User: The target is a LuxR-family regulatory protein from Actinomycetes, and the binder is an antibody Fv.

Target sequence: MHLVAAGSAMRHPSAARRLIDRYHRAGQPQATAARTRIERLTPRERDVLTLLARGDTNADIAARLGMRESTVKAHASRILATLDVTNRVQATLLARDAGLN

Starting design: VH: QVQLQESGPGLVKPSQTLSLTCTVSGGSINDDYGQWSWIRQPPGKGLEWIGVIYVILTPKYSPSLKSRVSISWDTSKNQFSLKLSSVTPADTAVYYCARIGDDFKSPAFGYWGQGTMVTVSS VL: QSALTQPPSVSGTPGQSVTISCAGANNDIGDSDNLSWYQQLPGTAPKLMIYKVSERPSGIPDRFSGSKSGNTASLTISGLQAEDEADYYCASNDDDTPTVFGTGTKLTVL

The two are predicted to dock like this:
């Protein structure tokens, strides 16, 4: 682990811990596997996943991307199938494991 | 309150890369949901969308320009930029930068720069 | 997605109403609320007049109104004034394609 902590980070250990936690998460086998699974998605599906993982509703995603809500719902269903997960919570956790947000 | 201003050369020679910058004031370009676009208008003709860049999402480009265009940003200068490679006289246009406003709940261009004329000529 | 078709020109006299149409292909407009209208005065940047088919941004007079029926959107300008003379563009998104602008309409106030 070679993220250099600034002097102020050593004075504030919670900042250094957050950097260390992010580094460990990014290098974990789970993060590599999650990124590999997300690579199967189309660019549009990745955009939808990114927004739903941040807590946007289907209506919010539709508005932001200029899509119909029914199209967002279809993309969300296809994302779950492609990622081999069963629900939005699992998709969100996978996205966070991959560092997508 | 968001204001946009284009800058860059007004004359570019064929085969060169057109490079324009949009300076944003009255708001931060590093807004996770911000959508920052380039649009052009050849003299006497209509508006043509070029592309959009986001902080957290995949950029999108016009299919007709995708092979020659990139949009990038520099948060330290609160700017985003257009590069269009291998230009020809057909790329002569007024170039606008614009922002889609999240407060509209729609991808509508609520904020526009004044536009800058770029002529591609020998 | 195809360009949105607008009449090349429309005209009216002060105080009258005019309507500018915007027609999409394959029911693209009928299935979507992502339709906006822009006014472009000579030598200036476009200005957003209507978004989400019929919503007005703050500061846009209510004599500008938008609607859609089937695969055609309409901008109606009532109480026509000389300063309304401009080019008008609609714009819409496809679900998977970039923003598409209409072909543009020159409004002349006689």
């Amino acid at each position: 682990m070679h993220l250099v902590a600034a002097g102020s980070a050593m004075r504030h250990p919670s900042a250094a811990r957050r950097l260390i936690d992010r580094y460990h998460r990014a290098g974990q086998p789970q993060a590599t596997a999650a990124r590999t699974r997300i690579e199967r998605l189309t660019p549009r599906e990745r955009d939808v996943l990114t927004l739903l993982a941040r807590g946007d509703t289907n209506a919010d995603i539709a508005a932001r991307l200029g899509m119909r809500e029914s199209t967002v719902k279809a993309h969300a269903s296809r994302i779950l199938a492609t990622l081999d997960v069963t629900n939005r919570v699992q998709a969100t956790l996978l996205a966070r494991d991959a560092g997508l947000n | 309150q968001v204001q946009l201003q284009e800058s860059g050369p007004g004359l570019v020679k064929p085969s060169q890369t057109l490079s324009l910058t949009c300076t944003v004031s009255g708001g931060s370009i590093n807004d996770d949901y911000g959508q920052w676009s380039w649009i052009r208008q050849p003299p006497g003709k209509g508006l043509e969308w070029i592309g959009v860049i986001y902080v957290i999402l995949t950029p999108k480009y016009s299919p007709s320009l995708k092979s020659r265009v990139s949009i990038s940003w520099d948060t330290s200068k609160n700017q985003f930029s257009l590069k269009l490679s291998s230009v020809t006289p057909a790329d002569t246009a007024v170039y606008y930068c614009a922002r889609i406003g999240d407060d509209f709940k729609s991808p509508a261009f609520g904020y526009w720069g004044q536009g800058t004329m770029v002529t591609v000529s020998s | 997605q195809s360009a949105l078709t607008q009449p090349p020109s429309v005209s009216g006299t002060p105080g009258q109403s005019v309507t500018i149409s915007c027609a999409g292909a394959n029911n693209d407009i009928g299935d979507s609320d992502n339709l906006s209208w822009y006014q472009q005065l000579p030598g200036t940047a476009p200005k957003l007049m209507i978004y989400k088919v019929s919503e007005r941004p703050s500061g846009i007079p209510d004599r500008f109104s938008g609607s859609k029926s089937g695969n055609t959107a309409s901008l109606t300008i009532s109480g026509l004034q000389a300063e309304d003379e401009a080019d008008y563009y609609c714009a819409s998104n496809d679900d998977d394609t970039p923003t598409v602008f209409g072909t543009g309409t020159k409004l002349t106030v006689l």

Which site are we looking at?

Expert: Mainly a helical surface from P43 to L65, with the following loop, G66 to R68, and nearby T71. All structures and binding outcomes here are computed rather than measured. Target residues have no prefix, while H: and L: mark the binder's heavy and light chains, each numbered sequentially.

User: Is binding gained or reduced with H:Y33K/H:L57P/L:D95V?

Expert: Reduced, the prediction says. The mutations sit in CDR-H1, CDR-H2 and CDR-L3, respectively. Neither the starting design nor this variant can be placed reliably on the target, so contacts cannot explain the drop.

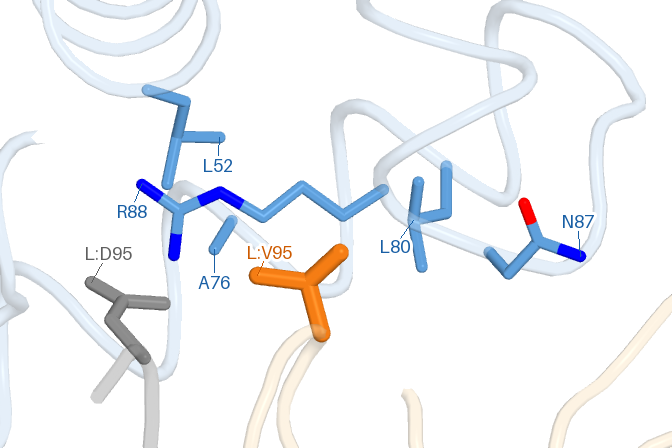
L:D95V in superimposed designs near target L52, A76, L80, N87 and R88, with the old side chain gray, the new one orange and target residues blue. Each close-up shows one of several predicted models, with close polar atoms joined by dashes; the description keeps to bonds found in a majority of the models.

User: How does H:D32A/H:L57I/L:D95E alter the way the binder recognises the target?

Expert: Predicted recognition worsens. The same three loops change, two conservatively, and again there is no trustworthy structure to interpret. The starting design stays.

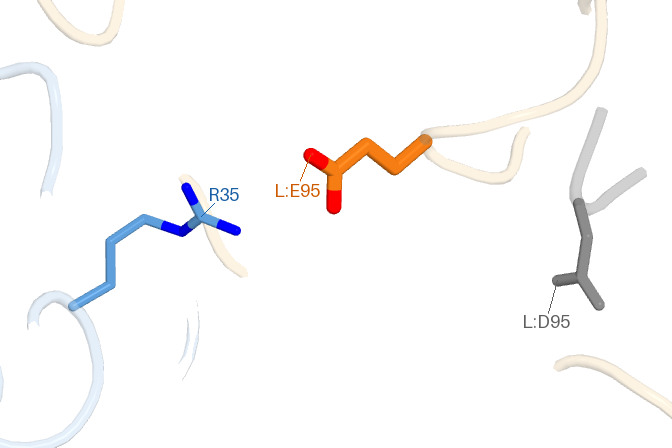
L:D95E in superimposed designs, near target R35.

User: What consequence does H:Y33E/H:P107T/L:D31E have for binding?

Expert: Predicted binding becomes much stronger, and a well-defined complex appears. H:E33 forms a salt bridge with R64, while L:E31 in CDR-L1 lies against R68 and pairs with its charge. H:T107 in CDR-H3 only skims A63 through G66. Glutamates plausibly suit this arginine-rich surface, though no single mutation can take the credit. All three carry forward.

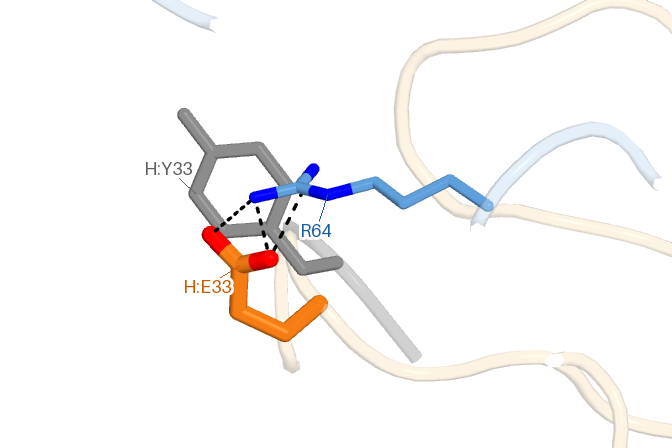
H:Y33E in superimposed designs, beside target R64.

User: Does H:L57D/L:D95W reduce affinity for the target?

Expert: Yes, predicted affinity falls sharply. Beforehand, H:L57 rests against D47, T50 and L51, while L:D95 forms a salt bridge with R68 and hydrogen bonds with R44 and T71. Afterwards, the binder has no reliable placement. An aspartate near D47 may be repelled, and tryptophan cannot replace the charge pair, so either could be responsible.

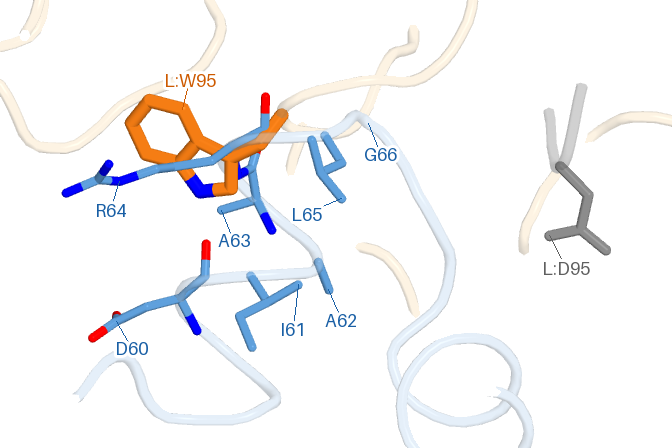
L:D95W in superimposed designs, with target D60 through G66.

User: Can the H:D32E/H:V55D/L:N26E variant out-bind the best design so far?

Expert: No, it is predicted to fall far short, and its position becomes uncertain. In the parent, H:D32 forms salt bridges with R18 and R54, H:V55 in CDR-H2 grazes R18, and L:N26 in CDR-L1 makes no lasting contact. Extra negative charge apparently is not enough; its position and reach may matter too.

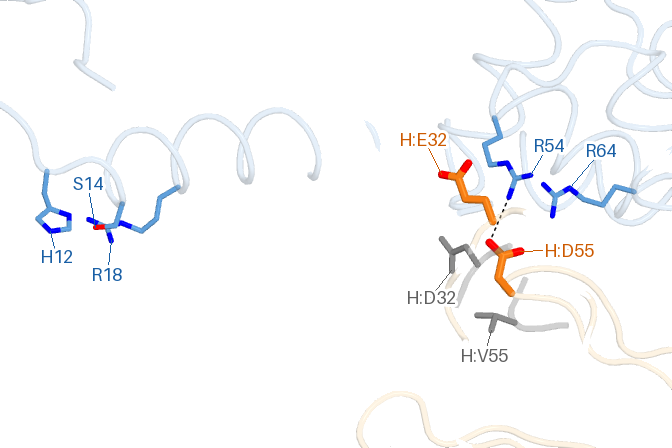
H:D32E/H:V55D with target H12, S14, R18, R54 and R64.

User: Could H:I29M give the binder a tighter hold?

Expert: No, the modelled hold stays similar. Neither isoleucine nor methionine at this CDR-H1 position keeps contact with the target, which fits a neutral result. The mutation is not kept.

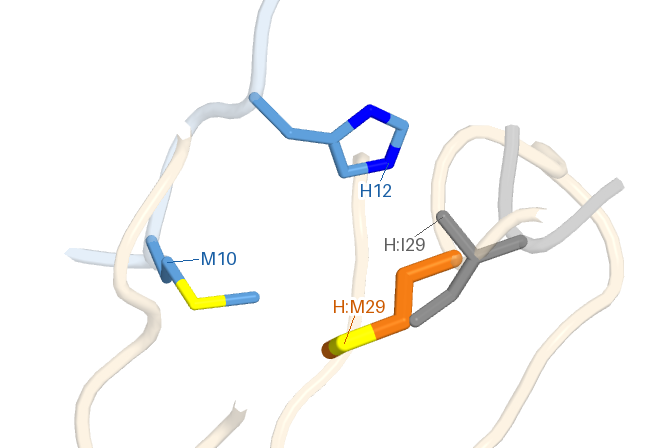
H:I29M with target M10 and H12.

User: Is binding gained or reduced with H:S106R?

Expert: Reduced, in the prediction. The CDR-H3 serine just brushes A63, whereas arginine presses against R64. The binder shifts, and H:K105 loses its packing and salt bridge with D60. A bulky positive side chain beside a target arginine may push the loop out of place, so serine stays.

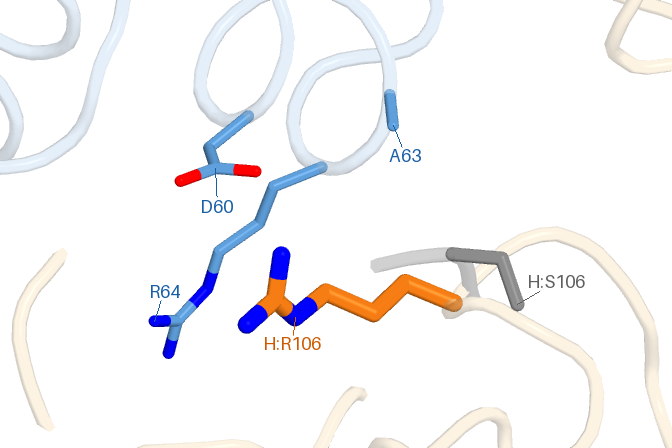
H:S106R with target D60, A63 and R64.

User: How does L:N34G/L:P98V alter recognition?

Expert: Predicted recognition improves. In CDR-L1, glycine gives up the asparagine's faint contact with A63 and G66. In CDR-L3, proline grazes L65 and G66, and valine only L65. The binder moves, bringing H:D32 against R54, so the benefit may come indirectly from how it sits. Both mutations carry forward.

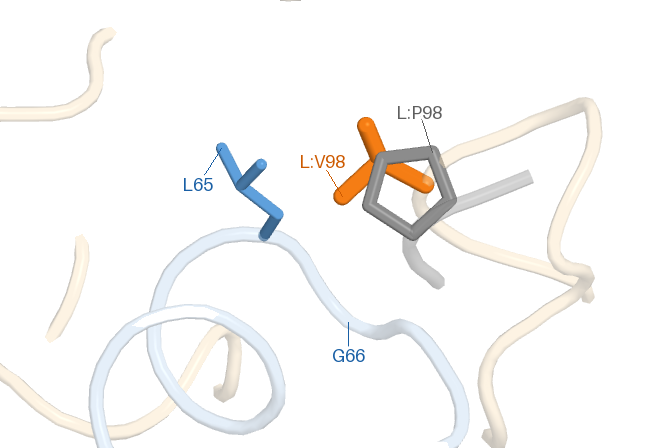
L:P98V with target L65 and G66.

User: What does H:I56W/L:D94L do to binding?

Expert: Binding is expected to become much weaker, with no dependable complex. In the parent, H:I56 in CDR-H2 lies against R54, and L:D94 in CDR-L3 just reaches G66. Tryptophan may be too large beside R54, but its effect cannot be separated from the leucine's.

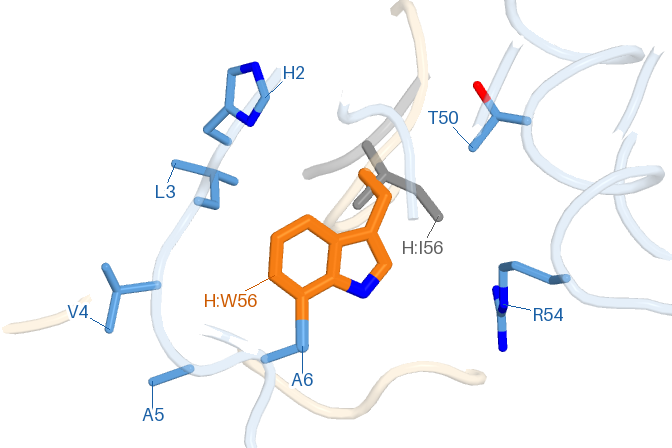
H:I56W with target H2 through A6, T50 and R54.

User: Does H:E33L/H:L57D reduce affinity?

Expert: Yes, computed affinity drops steeply, and the binder's placement is unresolved. The variant removes an acid lightly touching R64 and again puts aspartate where leucine covers D47, T50 and L51. Both plausibly mismatch the local chemistry.

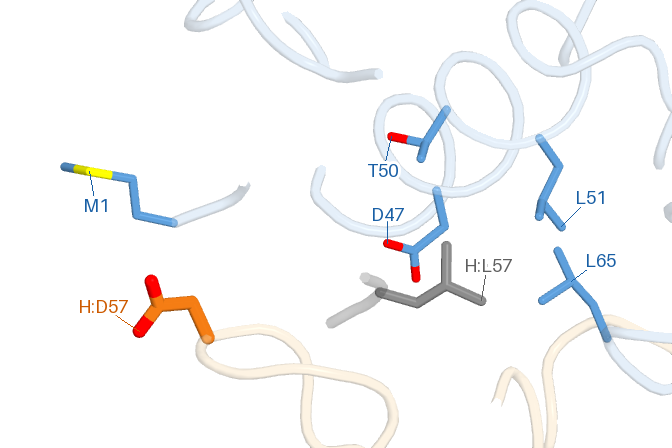
H:L57D in superimposed designs, with target D47, T50, L51 and L65.

User: Can L:D94N out-bind the best design so far?

Expert: Yes, it is predicted to, and it carries forward. Asparagine grazes G66 just as aspartate does, so its own contact does not explain the gain. However, the binder shifts, settling L:D96 against R44 and L:T97 against L65 and M67. Removing a charge from a run of aspartates may help CDR-L3 fit.

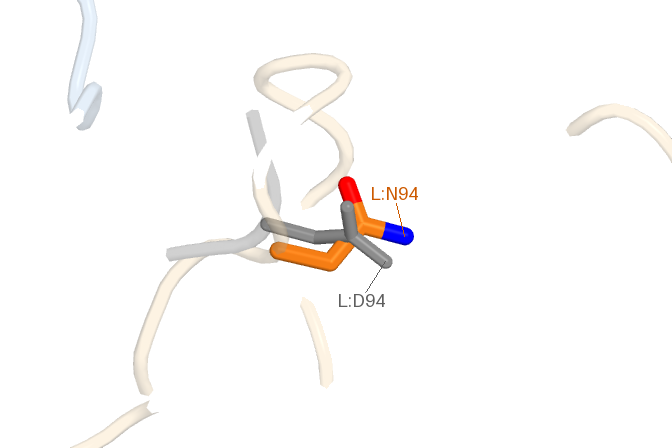
L:D94N in superimposed designs, with no target residue close enough to draw.

User: Could H:E33Y/H:L57P/H:F104Q give a tighter hold?

Expert: No, the modelled hold is far looser, and no clear arrangement emerges. Tyrosine cannot keep the H:E33 salt bridge to R64, and proline may distort the loop where H:L57 meets D47, T50 and L51. H:F104 in CDR-H3 has only glancing contact with R64 beforehand, but its replacement could also contribute.

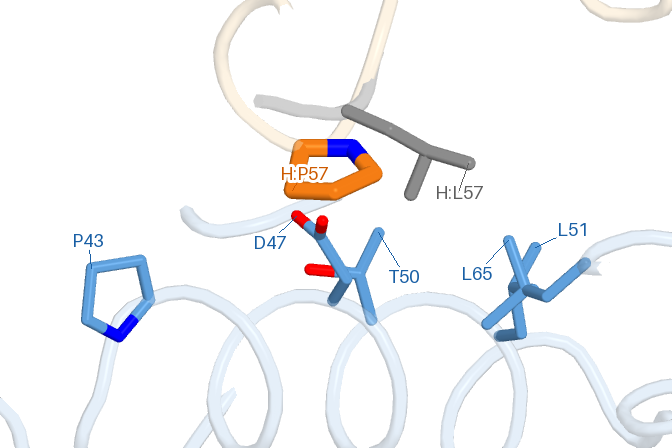
H:L57P in superimposed designs, with target P43, D47, T50, L51 and L65.

User: Is binding gained or reduced with H:Y54F?

Expert: Gained, according to the prediction. The CDR-H2 tyrosine hardly meets L65, while phenylalanine sits against it, probably because a ring without the hydroxyl better suits leucine. As the binder adjusts, L:D96 and L:T97 trade their recent packing for hydrogen bonds: backbone to backbone with G66 and L65, respectively, and from L:T97 to R44. The mutation is kept.

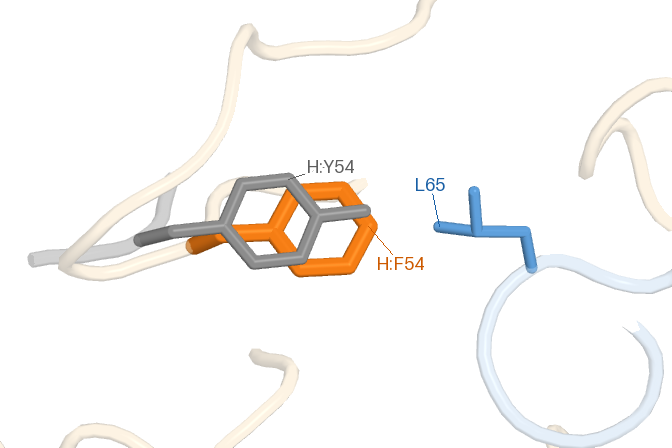
H:Y54F beside target L65.

User: How does H:D32V/H:L57F/H:S106D alter recognition?

Expert: Predicted recognition worsens greatly, leaving the new contacts unknown. Valine cannot make the H:D32 salt bridge with R54, phenylalanine may crowd the leucine's spot on D47, T50 and L51, and aspartate adds charge where serine brushes A63. Their separate effects are unresolved.

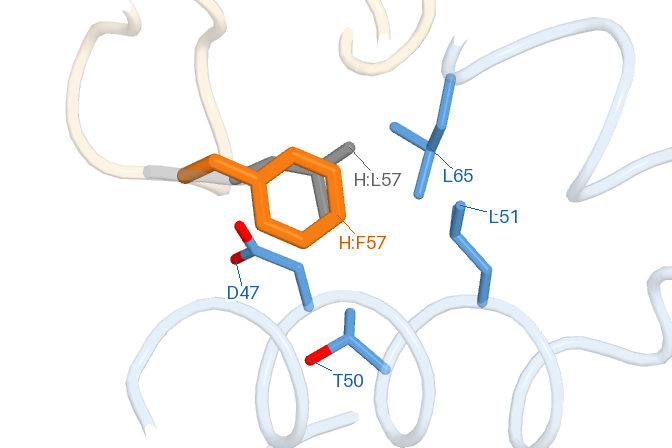
H:L57F in superimposed designs, with target D47, T50, L51 and L65.

User: What consequence does L:T97G have for binding?

Expert: Modelled binding becomes weaker. Threonine hydrogen-bonds with R44 and the backbone of L65 and G66, whereas glycine merely grazes L65. The binder shifts, also losing the H:F54 packing against L65 and the L:D96 backbone bond with G66. Threonine probably both supplies a useful hydroxyl and steadies CDR-L3, and it stays.

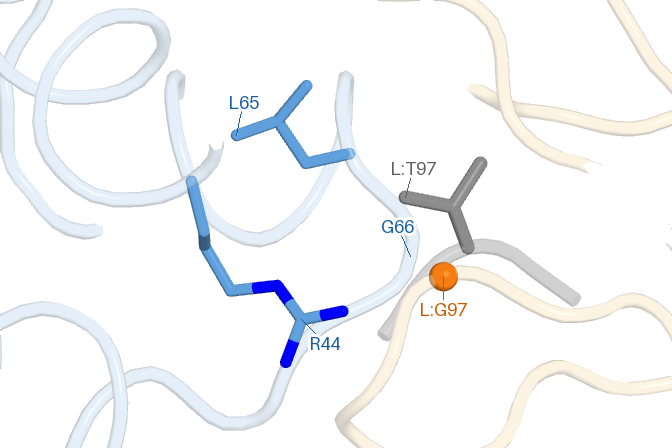
L:T97G with target R44, L65 and G66.

User: Does H:F54A/H:K105W/H:T107N reduce affinity?

Expert: Yes, predicted affinity decreases greatly. Alanine loses the ring's contact with L65, and tryptophan exchanges the lysine's D60 salt bridge for a light touch on A63. As the binder moves, H:L57 also slips off T50, and L:E31 and L:D95 lose some contact with R68. New interactions, including H:N107 against L65 and G66 and a salt bridge from H:K60 to D47, apparently cannot compensate.

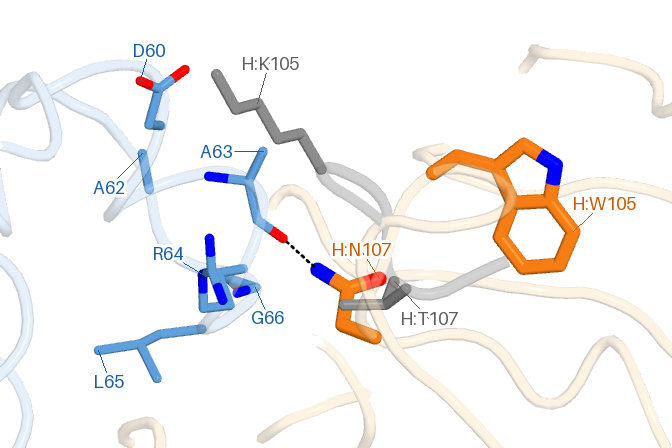
H:K105W/H:T107N with target D60 and A62 through G66.

User: Which design is best overall?

Expert: The one carrying H:Y33E/H:Y54F/H:P107T/L:D31E/L:N34G/L:D94N/L:P98V. It is predicted to bind far better than the start, with a confidently modelled interface.

Final design: VH: QVQLQESGPGLVKPSQTLSLTCTVSGGSINDDEGQWSWIRQPPGKGLEWIGVIFVILTPKYSPSLKSRVSISWDTSKNQFSLKLSSVTPADTAVYYCARIGDDFKSTAFGYWGQGTMVTVSS VL: QSALTQPPSVSGTPGQSVTISCAGANNDIGESDGLSWYQQLPGTAPKLMIYKVSERPSGIPDRFSGSKSGNTASLTISGLQAEDEADYYCASNNDDTVTVFGTGTKLTVL

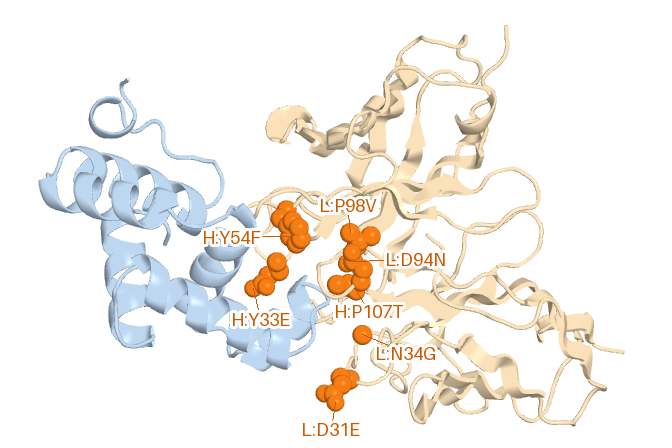
The whole final complex, with the target pale blue, the binder pale orange and side chains that differ from the start as orange spheres.

User: What does this target want from a binder?

Expert: The predictions favor acids placed to meet its arginines: H:D32 at R54, H:E33 at R64, L:D96 at R44, and L:D95 at R68 with L:E31 alongside. H:K105 supplies the opposite charge for D60.

They also favor well-fitted nonpolar side chains on the helices, with H:F54 on L65, H:I56 on R54 and H:L57 across D47, T50 and L51. In CDR-L3, they prefer neutral L:N94 and a hydrogen-bonding L:T97 along the backbone of L65 and G66.

The clearest evidence, from single mutations, supports H:F54, L:N94 and L:T97, and argues against H:S106R and L:T97G. Replacing H:L57 or L:D95, removing salt bridges or introducing tryptophan at the interface also looks unfavorable, though those changes appear only in combination with others.